# Designing an antibody Fv against Rpo5

How can one binder suit a surface that mixes nonpolar side chains, exposed backbone and charges of both signs? That is the problem posed by this site on Rpo5, a subunit of DNA-directed RNA polymerase from DPANN archaea.

Target sequence: MEVLIKLLEHDLIPKHEILTPEGAEAVLKKYGVTRELMPQIKEKDPAIEEMKAKPGDIIKITRNNPVTGKSYYYRVVIEG

Starting Fv: VH: QITLKESGPTLVKPTQTLTLTCTVSGFSLTKNLVHWIRQPPGKALEWLGVIYPAGGTEYNAAFMSRLTITKDNSKNQVVLTMNNMDPVDTATYYCARGVFKHEIFDYWGQGTLVTVSS VL: DIQMTQSPSSLSASVGDRVTITCKASQDIYNYLAWYQQKPGKAPKLLIYDASTRFTGVPDRFSGSGYGTDFTFTISSLQPEDIATYFCQQGYDLTLTFGQGTKLEIK

This is the structural model for those sequences.
């Protein structure tokens, strides 16, 4: 029961991961925007603080919706 | 001056396809996002979807099987197509410019009421 | 989806009063929260973004605060033209969602 509960919590909690340089450029091209126009996240934000992301990195955020499956969105790391 | 204006039919029958056009002025569709949002009478706003500068789209999962958003950058037009309309889809439909950086809507069209009825 | 719940659903206040509206998110949205004003028959107008930053041209009697799940919108001294419905909107998740609104009336 605890394992099932943790799996359900895992599926509902967004995952954060740092994209490779190649992955970051693909995202910018997909949207047709520069980093300056991307949604932002501060490098000391609690969601990514332990990941040691640097300003300019792009974070992929994965949400697992139990009805519609996985969805992805992206934020660029800024100072702060 | 930045403006957005929704146009299209105000009355559709159940099962029909709704097509709305958002005509924009004062900004380029090659550099800006446009969203579609609706408001059923007396109810909360519902986000429908977005089209990005490069032409990619994202849709609210609740509607994605019935929605298509396209655009023509040279005509300054964004088009919403919504299939299989139902009376519960009666709402005021807005297009709005998105500010991707903050994920907000800084300019809205006046809205157009679409009634789905026999 | 992230659900946004506003309180109260309606309120009545006098000119000059301080008005406070709250918005609760069903999960952590950090500071990705906006407030809109919607007058009857009109589209919403953006007032506050990033929880506390006023949009250009918005009078300084309008303010916002909060982080995480609990957010507050304040009108420091209510004016007659502030009659409207006020909505919060989260911008953390791809599927953008709105609170159900707070209808503000002047007594």
């Amino acid at each position: 029961m605890e394992v099932l509960i943790k799996l359900l919590e895992h599926d509902l909690i967004p995952k954060h991961e740092i994209l490779t340089p190649e992955g970051a450029e693909a995202v910018l091209k997909k949207y047709g925007v520069t980093r300056e126009l991307m949604p932002q996240i501060k490098e000391k934000d609690p969601a990514i603080e332990e990941m040691k992301a640097k300003p300019g990195d792009i974070i992929k955020i994965t949400r697992n919706n139990p009805v519609t499956g996985k969805s992805y969105y992206y934020r660029v790391v800024i100072e702060g | 001056q930045i403006t957005l204006k929704e146009s299209g039919p105000t009355l559709v029958k159940p099962t029909q396809t709704l097509t709305l056009t958002c005509t924009v002025s004062g900004f380029s569709l090659t550099k800006n996002l446009v969203h579609w949002i609706r408001q059923p009478p007396g109810k909360a706003l519902e986000w429908l979807g977005v089209i990005y500068p490069a032409g990619g789209t994202e849709y609210n999962a609740a509607f994605m099987s019935r929605l298509t958003i396209t655009k023509d950058n040279s005509k300054n037009q964004v088009v919403l197509t919504m299939n299989n309309m139902d009376p519960v889809d009666t709402a005021t439909y807005y297009c709005a410019r998105g500010v991707f950086k903050h994920e907000i809507f800084d300019y809205w069209g006046q809205g157009t009421l679409v009634t789905v009825s026999s | 989806d992230i659900q946004m719940t506003q309180s109260p659903s309606s309120l009545s206040a006098s000119v000059g009063d301080r008005v406070t509206i709250t918005c609760k998110a069903s999960q952590d949205i950090y500071n990705y929260l906006a407030w809109y004003q919607q007058k009857p028959g009109k589209a919403p107008k953006l007032l506050i973004y990033d929880a506390s930053t006023r949009f250009t041209g918005v009078p300084d009697r309008f303010s916002g605060s909060g982080y995480g799940t609990d957010f507050t919108f304040t009108i420091s001294s209510l004016q007659p033209e502030d009659i409207a419905t006020y909505f919060c909107q989260q911008g953390y998740d791809l599927t953008l969602t709105f609170g159900q609104g707070t209808k503000l009336e002047i007594k």

Every structure and outcome here is computed rather than measured, so the effects on binding, however reasonable, remain predictions. Binder residues carry H: for the heavy chain or L: for the light, and target residues have no prefix. Numbering is sequential along each chain. Each step makes two replacements in the baseline, the best design so far, and they are carried forward only if the design improves.

## 1. H:E103R and L:Y30R

H:E103 rests on P39 and forms a salt bridge with R75, while L:Y30 lies against D45 and A47. What happens when both become arginine?

The modelled interface improves greatly, and both replacements are kept. L:R30 pairs with D45, and H:R103 still touches P39 but gives up the bridge. Elsewhere, L:D1 pairs with R63 and two light-chain backbone hydrogen bonds disappear. Placing a cation beside D45 is a plausible source of the gain, though neither replacement is tested alone.

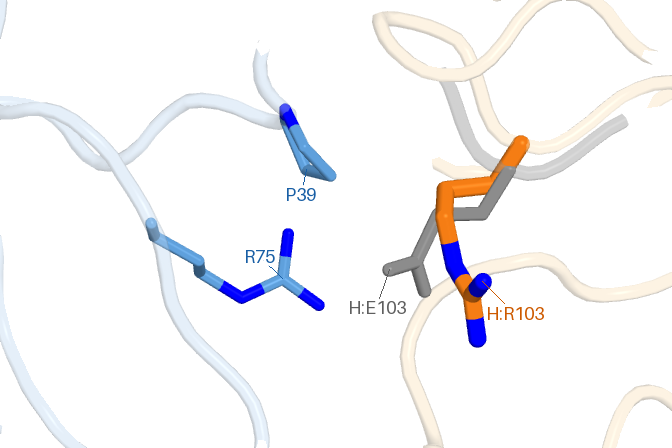
H:E103R beside P39 and R75, with the old side chain gray, the new one orange and target residues blue. In every panel, a dashed line is a polar contact in that particular model; the discussion ignores those that don't recur across predictions.

## 2. H:E58D and L:Y32D

H:E58 only grazes Y31 and Y72. L:Y32 leans on R75 and hydrogen-bonds to both that residue and the Q40 backbone. How do two aspartates fare?

The pair is computed to be favorable and joins the baseline. H:D58 remains peripheral, whereas L:D32 makes a salt bridge with R75. The two backbone hydrogen bonds return, and the L:D1 bridge goes. Giving R75 an acidic partner again probably helps, especially with the positive H:R103 now close to it.

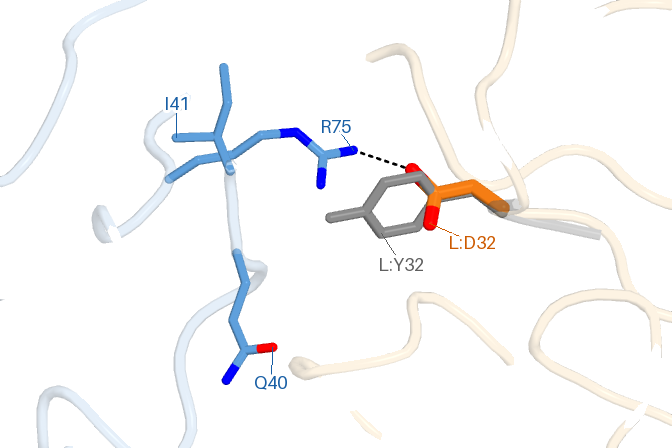
L:Y32D with Q40, I41 and R75.

## 3. H:Y52I and L:Y92E

H:Y52 sits against Y31, and L:Y92 makes backbone hydrogen bonds with Y73 and R75. What follows from exchanging these rings for isoleucine and glutamate?

The change is predicted to be severely damaging. No reliable pose emerges, so contacts cannot explain the result. Either ring may supply packing or support the shape of its loop.

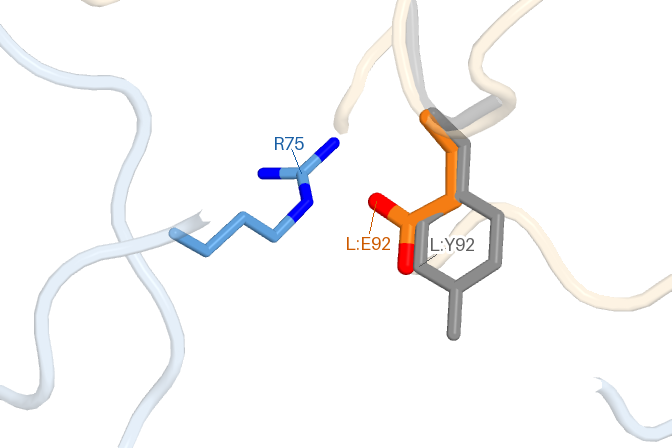
L:Y92E near R75, laid onto the baseline pose.

## 4. H:K101P and L:L94I

H:K101 shares a backbone-to-backbone hydrogen bond with L37, and L:L94 touches Y73. What do proline and isoleucine do here?

This variant is expected to be a much weaker binder, and its placement on the target is uncertain. Proline lacks an amide hydrogen and restricts the backbone, so it may upset the pairing with L37. A cost from isoleucine cannot be excluded.

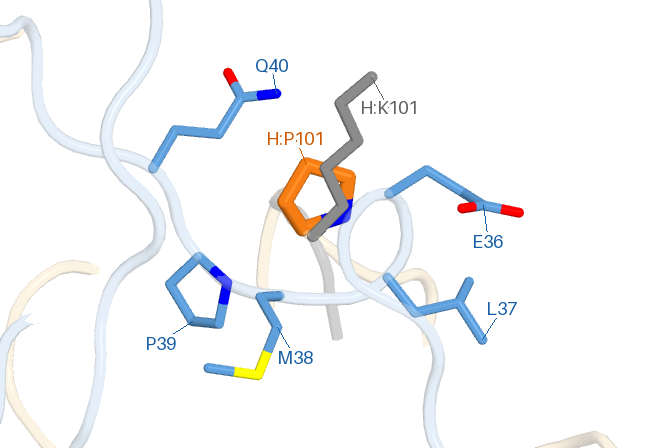
H:K101P beside the target stretch from E36 to Q40.

## 5. H:P53L and H:F100I

H:P53 covers G32 and V33, while H:F100 nestles among Y31, V33, M38 and P39. How does the site respond to branched aliphatic side chains in their place?

The modelled interface deteriorates sharply. H:L53 keeps the proline's partners, but H:I100 reaches only L37 and P39. Isoleucine seems too small to span the patch that the phenyl ring covers, and losing proline may also loosen CDR-H2.

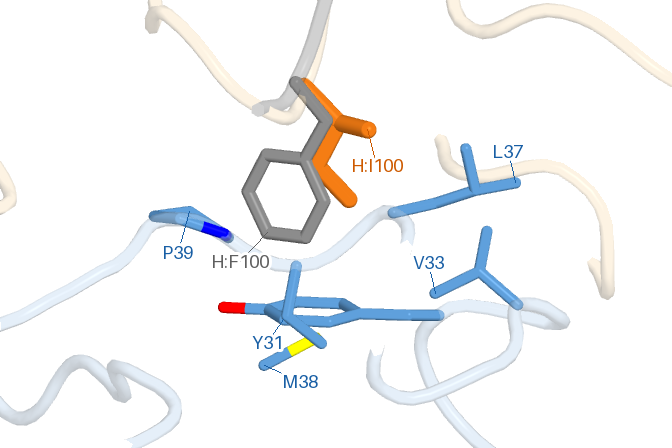
H:F100I among Y31, V33, L37, M38 and P39.

## 6. H:Y52W and H:P53M

Suppose H:Y52, on Y31, and H:P53, on G32 and V33, both grow larger. What is the effect?

The result is computed to be strongly unfavorable. H:W52 still meets Y31, and H:M53 holds V33 but leaves G32. So modest a change in contacts hardly explains the outcome, although the loop may depend on proline's rigidity or have little room for tryptophan.

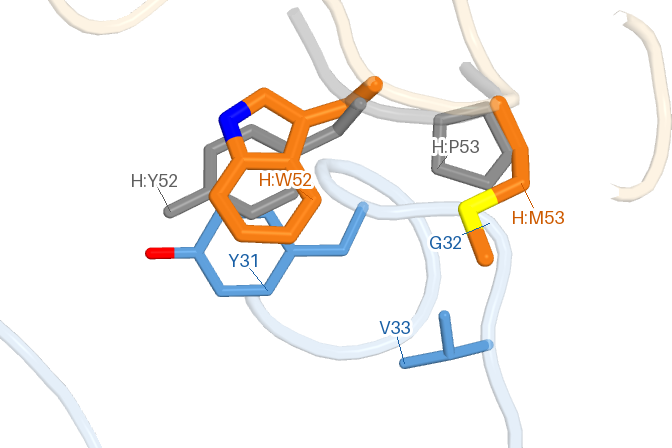
H:Y52W and H:P53M with Y31, G32 and V33.

## 7. H:Y52W and L:L94P

H:Y52 contacts Y31 and L:L94 contacts Y73. What if the same tryptophan comes with a proline in CDR-L3?

The combination is predicted to be highly damaging. H:W52 stays on Y31 and L:P94 touches S71 and Y73, but neighboring L:D93 loses a hydrogen bond to Y73. Tryptophan is suspect because it also appears in step 6, yet proline could be distorting CDR-L3.

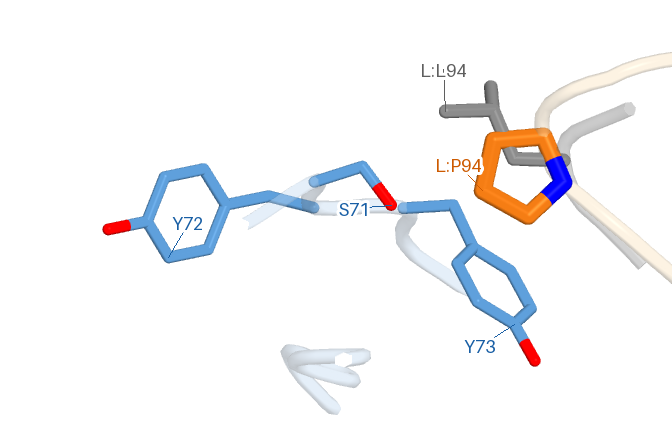
L:L94P beside S71, Y72 and Y73.

## 8. L:R30E and L:L94F

L:R30 forms a salt bridge with D45, and L:L94 lies on Y73. What comes of reversing the first residue's charge and making the second aromatic?

A far weaker binder is expected. L:E30 puts a negative charge next to D45. L:F94 touches S71 and Y73, while the hydrogen bond from L:D93 to Y73 is lost. Turning attraction into repulsion is the likeliest cause.

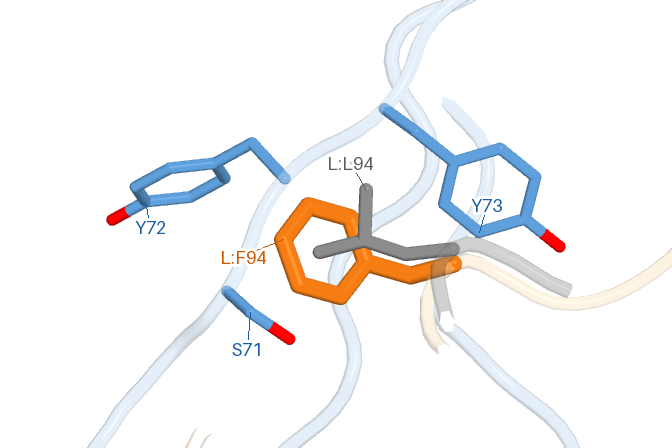
L:L94F with S71, Y72 and Y73.

## 9. H:F100W and L:L94T

H:F100 spans Y31, V33, M38 and P39, and L:L94 meets Y73. How do a larger ring and a small polar side chain compare?

The modelled interface deteriorates. H:W100 retains all of the phenylalanine's partners, but L:T94 scarcely reaches Y72 and Y73, and hydrogen bonds from L:G91 to R75 and L:D93 to Y73 vanish. The visible losses point to threonine, without clearing tryptophan.

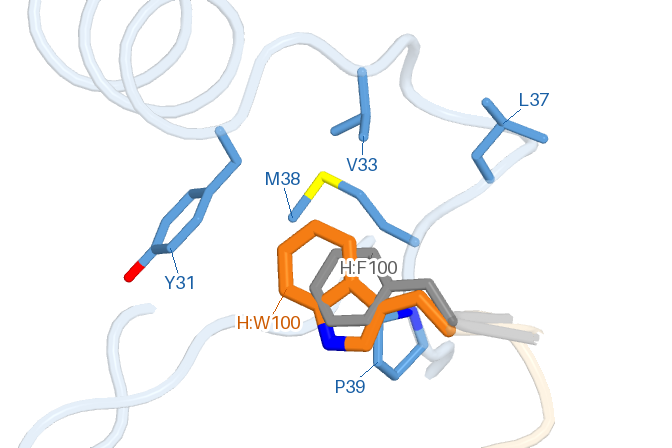
H:F100W among Y31, V33, L37, M38 and P39.

## 10. H:P53L and H:K101D

H:P53 lies over G32 and V33, and the H:K101 backbone bonds to L37. What happens with leucine and aspartate at these positions?

The pair is computed to be very unfavorable, and the complex cannot be modelled with confidence. Aspartate might be repelled by nearby E36, but H:P53L also features in the decline of step 5, so the cause stays open.

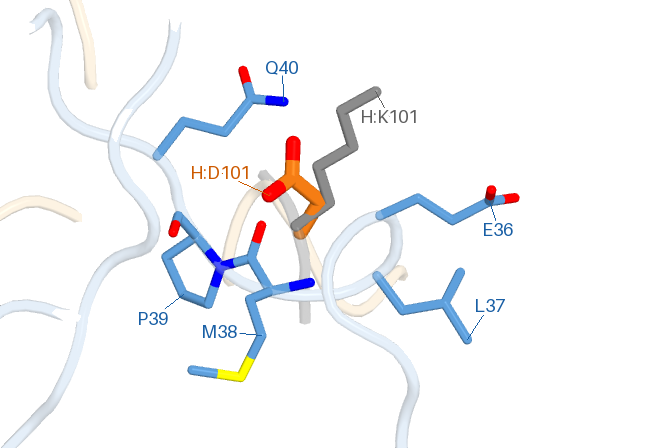
H:K101D near E36 through Q40, laid onto the baseline pose.

## 11. H:Y52H and H:R103M

H:Y52 rests on Y31, while H:R103 touches P39 and sits near the like charge of R75. What do histidine and an uncharged methionine bring?

The variant is expected to be a weaker binder. H:M103 keeps P39 without the repulsion, H:H52 keeps Y31, and H:D58 gains a hydrogen bond to Y31, but H:P53 slips off G32. The contacts give no clear explanation; perhaps the smaller ring fits less well.

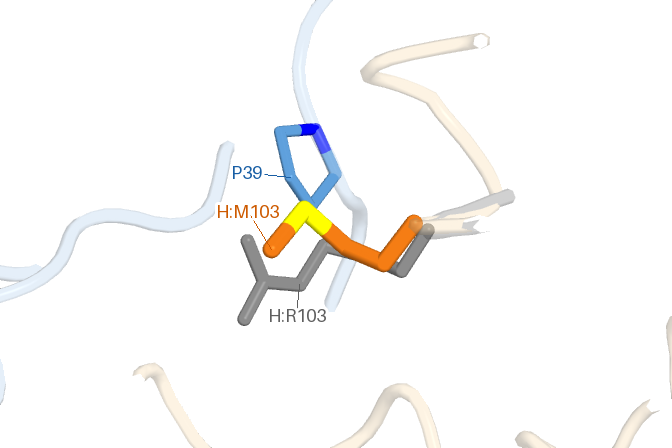
H:R103M next to P39.

## 12. H:F100R and H:R103W

H:F100 occupies the patch of Y31, V33, M38 and P39, and H:R103 lies by P39 and R75. What if the aromatic and cationic positions trade roles?

The exchange is predicted to be severely damaging, and it yields no trustworthy pose. A likely reason is that arginine must shed water to enter a largely nonpolar patch that offers little in return.

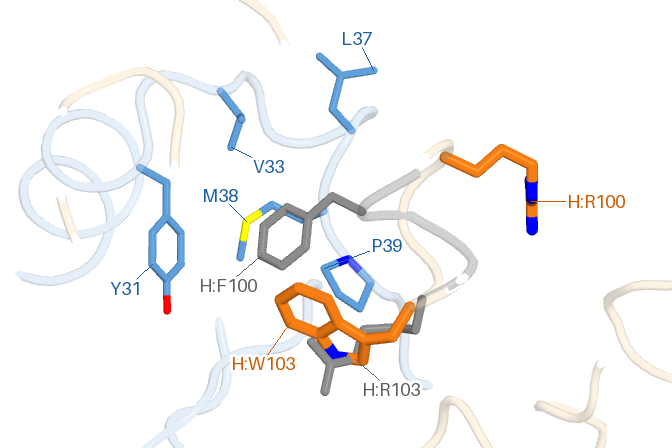
H:F100R and H:R103W laid onto the baseline pose, with Y31, V33, M38 and P39.

## 13. H:A54W and L:R30K

H:A54 touches Y31 and shares a backbone hydrogen bond with it, and L:R30 pairs with D45. How do a large ring and a different cation fare?

They are computed to be strongly unfavorable, with no dependable structure to inspect. Lysine preserves the charge, so crowding by tryptophan where two backbones meet is the more natural inference.

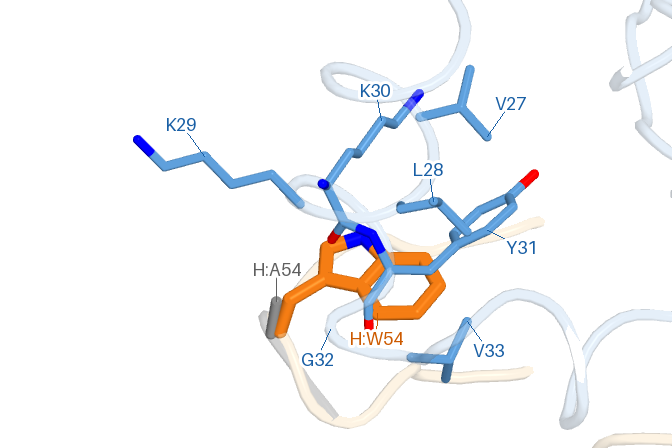
H:A54W laid onto the baseline pose beside V27 through V33.

## 14. H:F100R and L:D32K

H:F100 contacts Y31, V33, M38 and P39, while L:D32 bridges to R75. What results from a positive charge at each position?

The design is expected to be a much weaker binder, and its pose is unresolved. Both replacements could contribute, since arginine brings charge to the nonpolar patch and lysine would face R75 with the same sign.

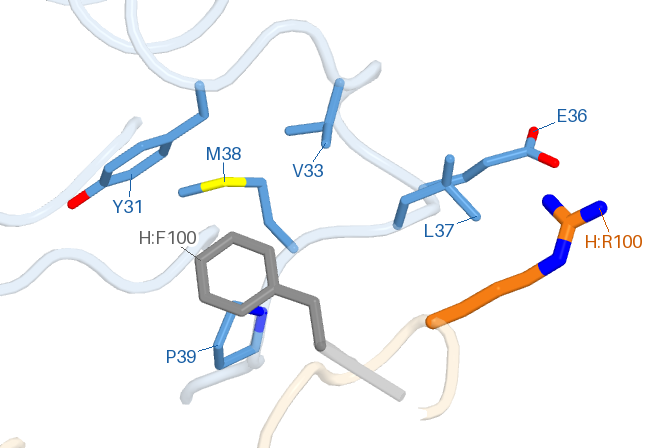
H:F100R laid onto the baseline pose, with Y31, V33 and E36 through P39.

## 15. H:G56A and L:L94F

H:G56 just brushes K30, and L:L94 sits on Y73. What is the effect of adding a methyl group to one and making the other aromatic?

The pair is predicted to be advantageous and enters the baseline. H:A56 now lies against K30 and Y31, and L:F94 covers S71 as well as Y73. Either may help by extending the packing. Since step 8 also contains L:L94F, the decline there more probably comes from L:R30E.

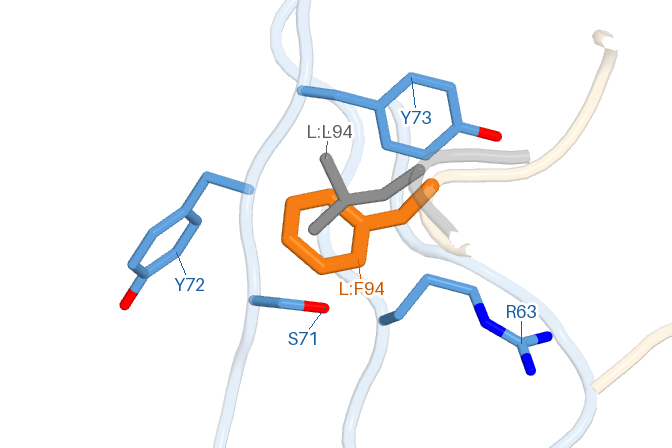
L:L94F with R63, S71, Y72 and Y73.

## 16. H:K101P and L:F94G

H:K101 bonds to the L37 backbone and touches M38, while L:F94 covers S71 and Y73. What happens with proline and glycine?

The modelled interface deteriorates greatly. H:P101 touches Q40 but lacks the L37 bond, H:F100 trades Y31 and M38 for L37, and L:G94 hardly reaches Y73. Proline appears to shift CDR-H3, while glycine strips packing from CDR-L3.

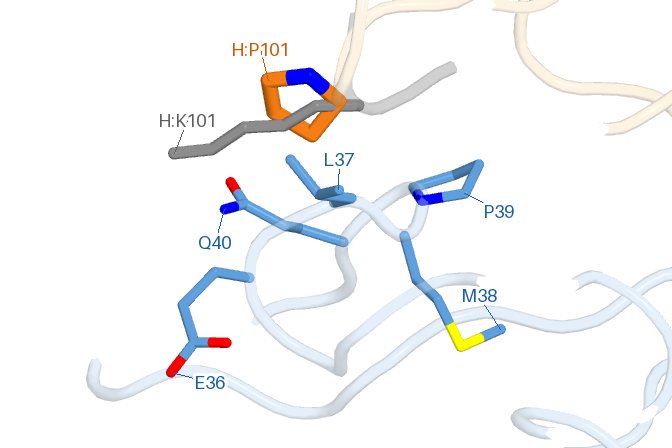
H:K101P with E36, L37, M38, P39 and Q40.

## 17. H:Y52H and L:F94P

H:Y52 leans on Y31, and L:F94 on S71 and Y73. How do the smaller rings of histidine and proline compare?

This pair is computed to be unfavorable. H:H52 still meets Y31, and L:P94 keeps Y73 but not S71. Reduced packing surface is a reasonable explanation, although the two effects cannot be separated.

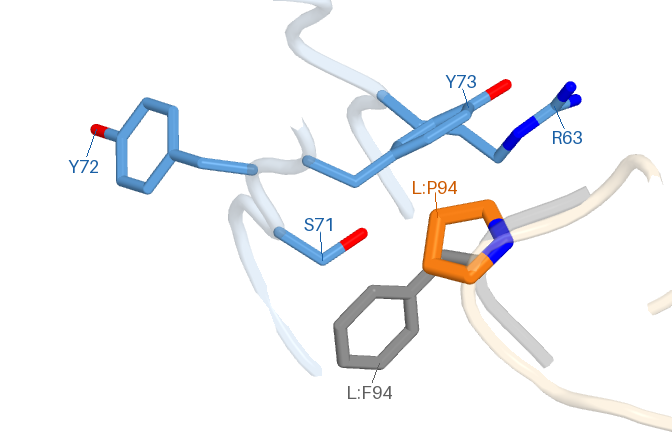
L:F94P with R63, S71, Y72 and Y73.

## The best design and what Rpo5 wants

The design from step 15 is the best overall and is expected to be a much stronger binder than the start. It carries H:G56A, H:E58D, H:E103R, L:Y30R, L:Y32D and L:L94F, and its interface is modelled with confidence.

Final Fv: VH: QITLKESGPTLVKPTQTLTLTCTVSGFSLTKNLVHWIRQPPGKALEWLGVIYPAGATDYNAAFMSRLTITKDNSKNQVVLTMNNMDPVDTATYYCARGVFKHRIFDYWGQGTLVTVSS VL: DIQMTQSPSSLSASVGDRVTITCKASQDIRNDLAWYQQKPGKAPKLLIYDASTRFTGVPDRFSGSGYGTDFTFTISSLQPEDIATYFCQQGYDFTLTFGQGTKLEIK

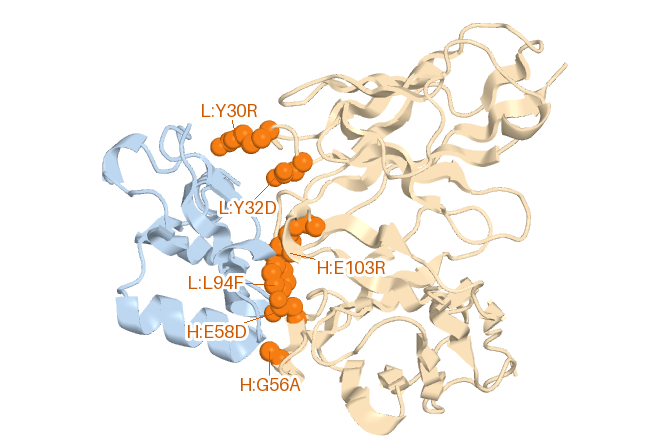
The final complex, with the target pale blue, the binder pale orange and side chains that differ from the start as orange spheres.

Because replacements come in pairs, preferences at single positions are inferences. In the heavy chain, the predictions favor an aromatic H:F100 across Y31, V33, M38 and P39, with H:K101 beside it bonding to the L37 backbone. Along K30 to V33, they favor the ring of H:Y52, the rigid H:P53 and the small H:A54 and H:A56. H:R103 rests on P39 and appears tolerated despite nearby R75.

In the light chain, they favor complementary charges, with L:R30 facing D45 and L:D32 facing R75, and a broad nonpolar L:F94 over S71 and Y73. L:D93 pairs with R63, and L:G91 and L:Y92 add backbone hydrogen bonds with R75.

The predictions argue against reversing the charge of L:R30 or L:D32, placing a smaller or charged residue at H:F100, and putting proline or aspartate at H:K101. They also discourage bulk at H:P53 or H:A54, isoleucine, histidine or tryptophan at H:Y52, and glycine, threonine or proline at L:F94.